# Reshaping an antibody against a KTSC domain

A glutamate sits at the end of a helix on our target, and the starting antibody surrounds it with arginine, tyrosine and tryptophan side chains. The target is a KTSC domain-containing protein from unclassified Betaproteobacteria, and the binder is an Fv made of VH and VL. Every structure we discuss is computed, and every gain, loss or tie is likewise an estimate rather than a measurement.

Here is the target: MERKRVNSSKLRSVGYDEKTRTLEIEMSNGQVFQYSGVYPEVYRRFMAAPNPTTFFDDKIADEYAAKRV

And here is the starting Fv: VH: QVQLVESGGGVVRPGRSLRLSCAASGFTVSEVGMNWVRQAPGKGLEWVAYIRWFGDPIYYRDSVKGRFTISRDDSKNTLYLQMNSLRTEDTAVYYCARLQRLTTGGGTSAYTIGVWGLGTTVTVSS VL: DIVMTQSPLSLSVTPGEPASISCRSSQSLLNIYGNIKLDWYLQKPGHSPQLLIYLASNRASGVPDRFSGSGSGTEYTLKISRVEAEDVGVYYCMQGLQYPLTFGQGTKLEIK

We number sequentially along each chain, without an antibody numbering scheme. Our glutamate is target E63, in an acidic stretch with D57, D58 and D62. CDR-H2 and CDR-H3 meet this stretch, CDR-H2 also covers a patch around target V42, and CDR-L1 lies against the strands carrying target F33 and Y35. Each design is made from, and compared with, the best so far, which we call the parent sequence.

## VL Y33F

With VL Y33F, in CDR-L1, the design comes out about level in the prediction. The tyrosine rests against target F33, Y35 and A61, and hydrogen bonds to Y35 and the A61 backbone. Phenylalanine lacks the hydroxyl and loses those bonds, but its ring lies against target F33 and A66. Meanwhile VH R101 and Y111 gain polar contacts with target D57, which may offset the loss. The tyrosine stays.

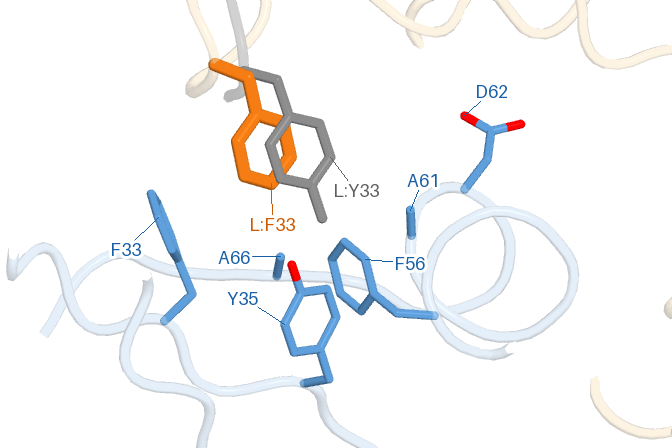
VL Y33F is shown with the old side chain in gray, the new one in orange, and target residues including F33, Y35, A61 and A66 in blue. These views use one predicted model apiece and draw its polar contacts as dashes; a bond that most other predictions lack is treated as absent in the text.

## VH R52S

VH R52S, in CDR-H2, is predicted to bind more tightly. The arginine looks like a natural partner for target E63: it forms a salt bridge, hydrogen bonds to the backbone, and also leans on target Y64. Serine keeps only a simple contact with E63, while VH Y50 and P57 now settle against that glutamate. Perhaps the long side chain costs more in crowding than its salt bridge repays. Serine enters the parent sequence.

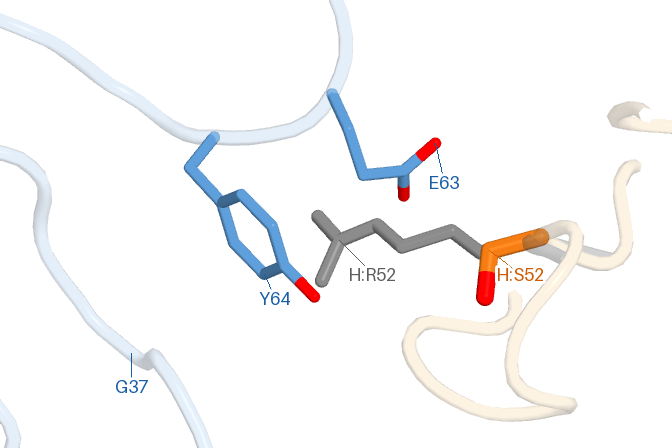
VH R52S appears beside target G37, E63 and Y64.

## VH P57K

Further along the same loop, VH P57K comes out ahead in the prediction. Proline touches target E63, whereas lysine lies against target Y64. Its neighbour VH D56 also engages Y64, trading a hydrogen bond to target Y39 for one to that tyrosine. Lysine's long hydrocarbon stem suits an aromatic face, and removing proline may let the loop adjust. No salt bridge appears for the new charge. We carry K57 forward with S52.

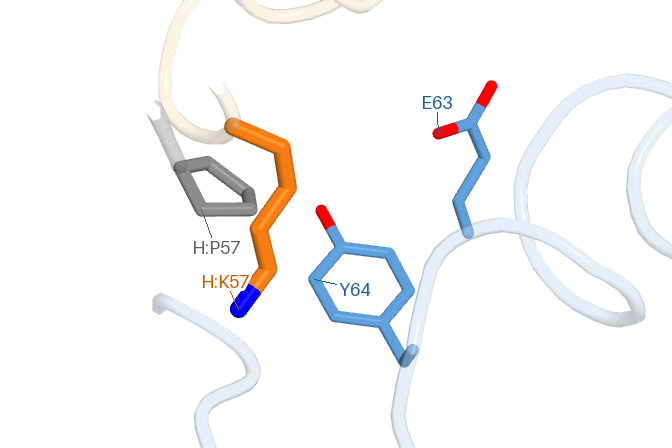
VH P57K is drawn with target E63 and Y64.

## VH T112R

Predicted binding is essentially unchanged by VH T112R, in CDR-H3. Neither threonine nor arginine holds a contact with the target here, so adding positive charge to a loop that faces acidic residues seems insufficient in itself. The parent sequence keeps threonine.

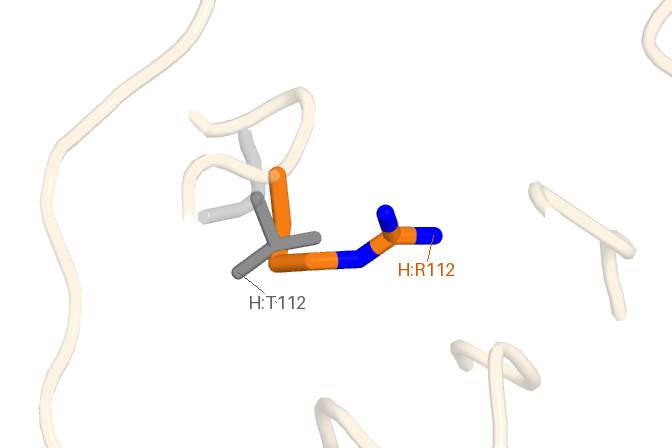
VH T112R is shown with no target residue near enough to draw.

## VL G96S

In CDR-L3, VL G96S ties with the parent sequence in the prediction. The position has no lasting contact with the target before or after, and the rest of the interface is undisturbed. The serine is tolerated, but we do not carry it forward.

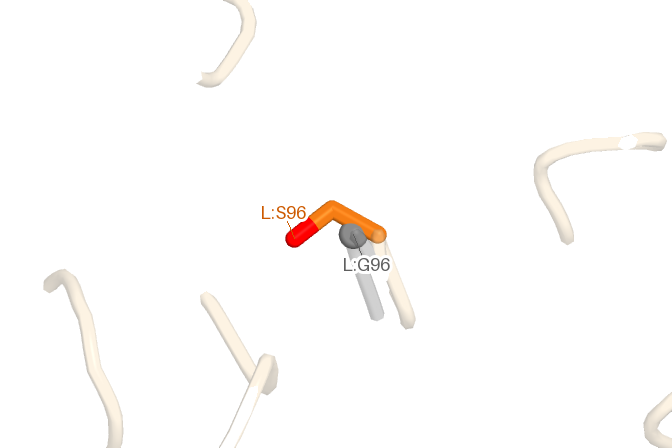
VL G96S appears without any target residue in drawing range.

## VH A110S with VL G34D and A60V

This design combines VH A110S, VL G34D and VL A60V, and is predicted to bind about as tightly as the parent sequence. VH 110 in CDR-H3 and VL 60 in CDR-L2 remain unengaged. In CDR-L1, the new aspartate forms a salt bridge with target R68 where glycine offers nothing, and VH R101 gains one with target D57.

Why do these bring no advantage? Charged groups give up favorable interactions with water when they pair, so the net return may be small. The substitutions could also offset one another. None is kept.

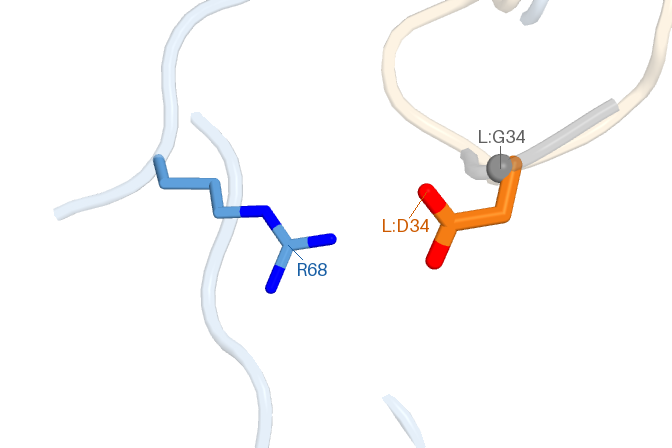
VL G34D is shown next to target R68.

## VH G105R

VH G105R, in CDR-H3, leaves the prediction about where it is. Glycine has no regular partner on the target, and arginine finds none despite its reach. The parent sequence is unchanged.

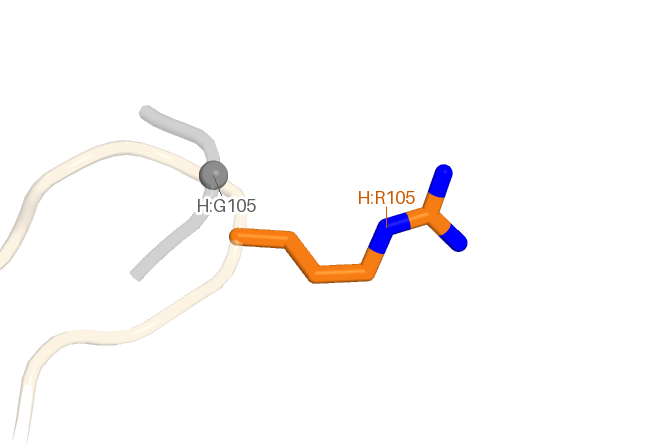
VH G105R is drawn alone, with no target residue close by.

## VH F54W and L99H with VL Y33V

Together, VH F54W, VH L99H and VL Y33V are predicted to bind far more weakly. In CDR-H2, phenylalanine covers target Y39, E41, V42 and R45, and the larger tryptophan loses Y39. In CDR-H3, histidine gives up the leucine's glancing contact with target E63. In CDR-L1, valine still reaches target F33, but the contacts with F56 and A61 disappear, along with the hydrogen bonds to Y35 and the A61 backbone.

Since phenylalanine is tolerated at VL 33, losing the ring is a plausible cause. We cannot separate that from the VH substitutions, however, and the whole set is dropped.

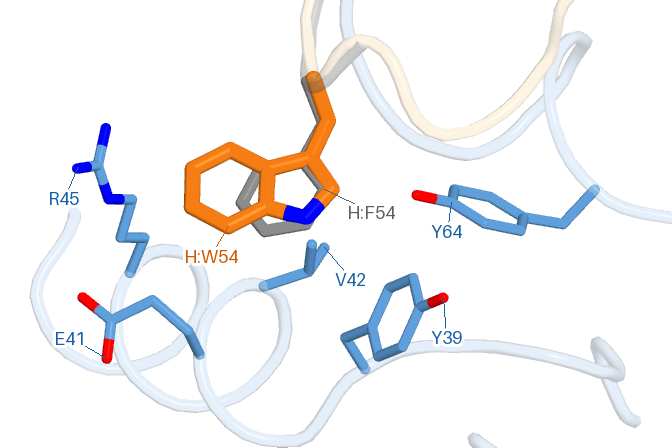
VH F54W appears among target Y39, E41, V42, R45 and Y64.

## VL I32V

The prediction shows little difference for VL I32V, in CDR-L1. Isoleucine spans target F33, A66 and K67, while valine, one carbon smaller, retains only F33. This suggests that the contacts with A66 and K67 contribute little. Isoleucine remains in the parent sequence.

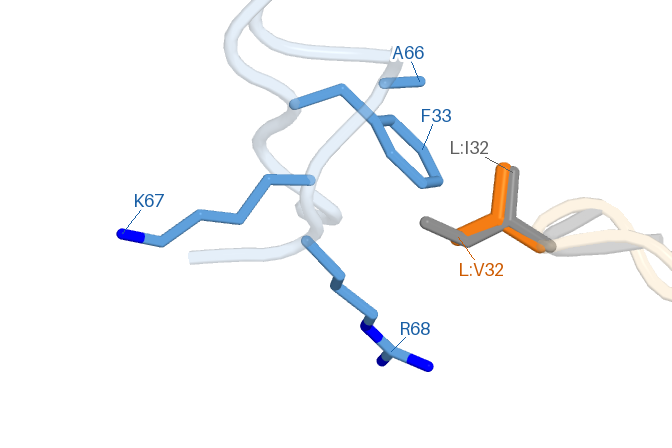
VL I32V is shown with target F33, A66, K67 and R68.

## VH L99T, G105R and Y111L

VH L99T, G105R and Y111L, all in CDR-H3, give a design that comes out ahead in the prediction. Tyrosine at VH 111 lies against target D58, D62 and E63 and hydrogen bonds to the D58 backbone. Leucine lets go of D58, stays against D62 and E63, and uses its own backbone to hydrogen bond to D62. Threonine at VH 99 loses a faint contact with target E63, and VH R105 again has no partner. Over in CDR-H1, VH E31 recovers the salt bridge to target K59 seen in the starting design.

Smaller side chains may let the loop sit better against the acidic helix. G105R is neutral alone, which points toward the other substitutions, but neither is isolated. All three enter the parent sequence.

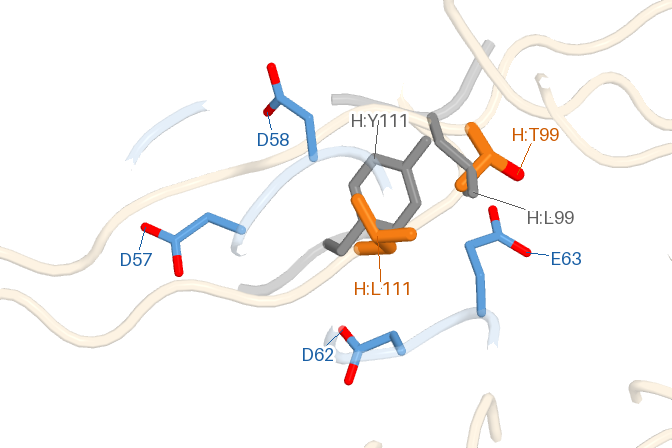
VH Y111L and L99T are drawn with target D57, D58, D62 and E63.

## VH S52G

Back in CDR-H2, VH S52G is predicted to bind about equally well. Serine and glycine both just graze target E63. Around them, VH K57 gains a contact with E63, VH L111 loses one, and VH D56 comes near E63's like charge, so small changes may cancel. The serine hydroxyl appears dispensable, though the parent sequence retains it.

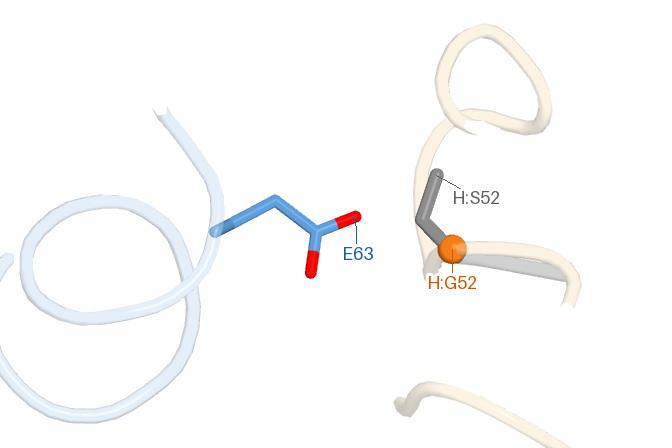
VH S52G is shown beside target E63.

## VL A60V

On its own, VL A60V comes out neither ahead nor behind in the prediction. This CDR-L2 position makes no sustained contact with either side chain. Hydrogen bonds appear elsewhere, from VH S109 to target D57 and from the VL I32 backbone to target R68, without shifting the outcome. Alanine stays.

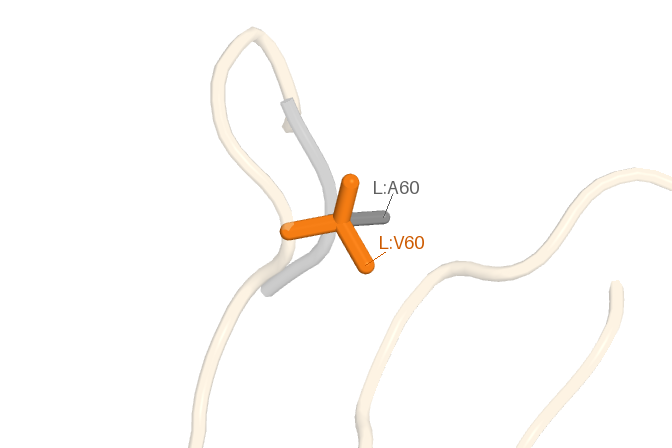
VL A60V is pictured with no target residue close enough to include.

## VH S52K

The design with VH S52K falls behind in the prediction. Where serine only brushes target E63, lysine lies against E63 and Y64 and hydrogen bonds to the E63 backbone, much as the starting arginine does. But VH W53 loses target R45, and VH D56 loses both its close fit and its hydrogen bond with target Y64. The longer residue seems to gain its contacts at its neighbours' expense. We keep serine.

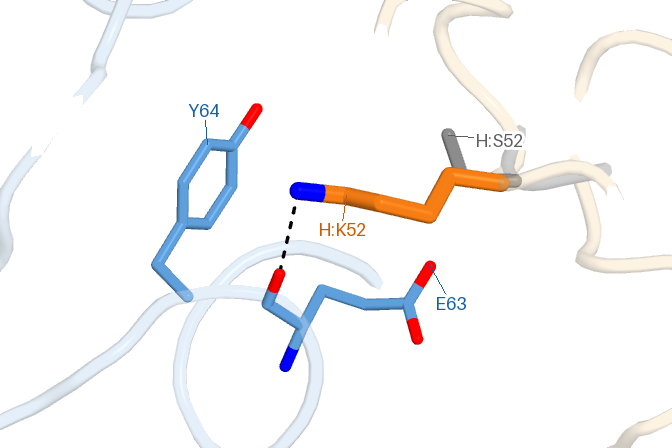
VH S52K appears with target E63 and Y64.

## VH S52E

VH S52E, with the opposite charge, is predicted to bind more weakly. The glutamate makes only marginal contact with target E63 and Y64. Although VL I32 gains contacts with target R68, VH W53 and D56 suffer the same losses as with lysine. Repulsion from E63 may contribute, but a setback with either charge suggests that size matters more. The substitution is discarded.

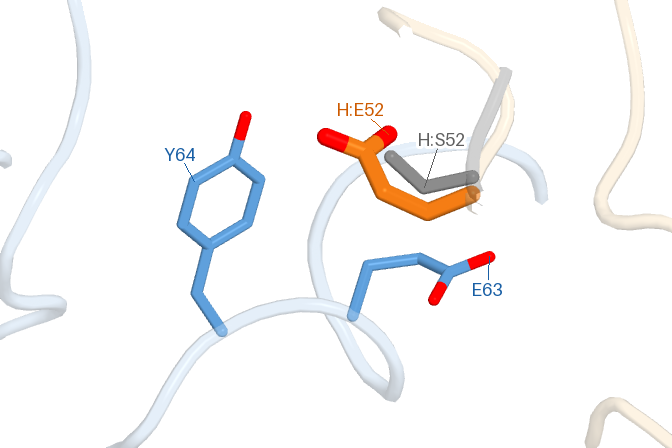
VH S52E is drawn alongside target E63 and Y64.

## VH S52F

With the uncharged ring of VH S52F, the design comes out behind in the prediction. Phenylalanine makes fuller contact with target E63 than serine does, yet once more VH W53 parts from target R45 and VH D56 from target Y64. Arginine, lysine, glutamate and phenylalanine all trail serine here, while glycine matches it, so crowding is the simplest inference. Serine remains.

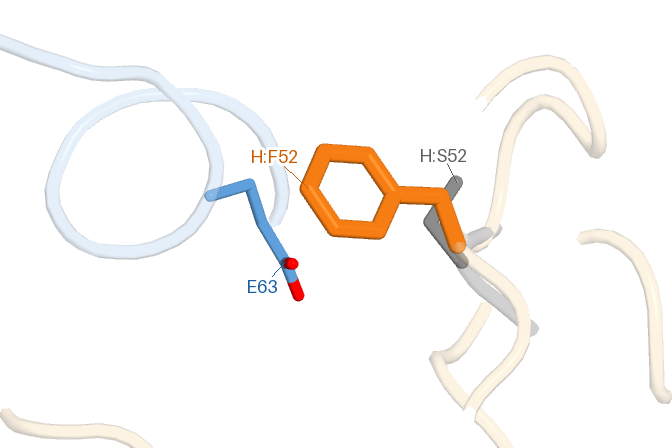
VH S52F is shown next to target E63.

## VH R52S, P57K, L99T, G105R and Y111L together

The best design overall carries these five VH substitutions and an unchanged VL. It comes out far ahead of the starting Fv in the prediction, and its interface is modelled with confidence.

Its sequence is: VH: QVQLVESGGGVVRPGRSLRLSCAASGFTVSEVGMNWVRQAPGKGLEWVAYISWFGDKIYYRDSVKGRFTISRDDSKNTLYLQMNSLRTEDTAVYYCARTQRLTTRGGTSALTIGVWGLGTTVTVSS VL: DIVMTQSPLSLSVTPGEPASISCRSSQSLLNIYGNIKLDWYLQKPGHSPQLLIYLASNRASGVPDRFSGSGSGTEYTLKISRVEAEDVGVYYCMQGLQYPLTFGQGTKLEIK

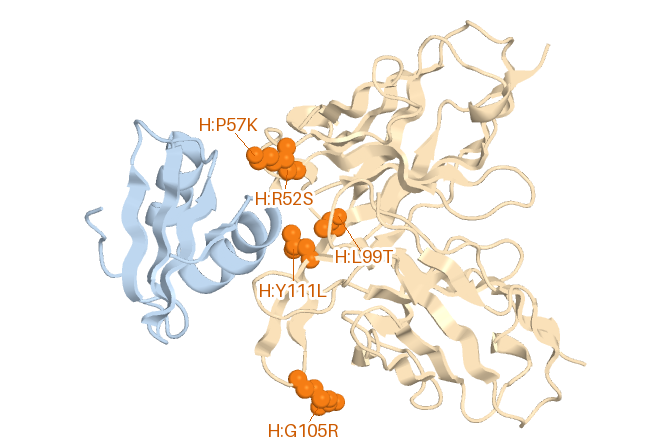
The whole final complex shows the target in pale blue, the binder in pale orange, and the side chains that differ from the start as orange spheres.

So what does this target want from a binder? The predictions favor designs with aromatic side chains flanking the acidic stretch. VH W53 and F54 cover the patch around target V42 and R45, with W53 extending to F55, K59 and E63. On the strands, VL 33 accepts tyrosine or phenylalanine, and VL 32 accepts isoleucine or valine against target F33. Polar partners complete the modelled interface: VH E31 with target K59, VH Y50 with E63, VH R101 with D58, and VL K37 with D62. These, like VH W53, are never varied, so their importance is inferred from contacts alone.

Near target E63, the predictions favor a very small residue at VH 52, either serine or glycine, and lysine over proline at VH 57, where it joins VH D56 against target Y64. They also favor leucine at VH 111 as part of a set with VH T99 and R105. They give no clear reward for lone substitutions that do not reach the target, or for the design that adds a salt bridge to target R68. They argue against combining VH F54W and L99H with VL Y33V, and most consistently against bulk at VH 52, whatever its charge.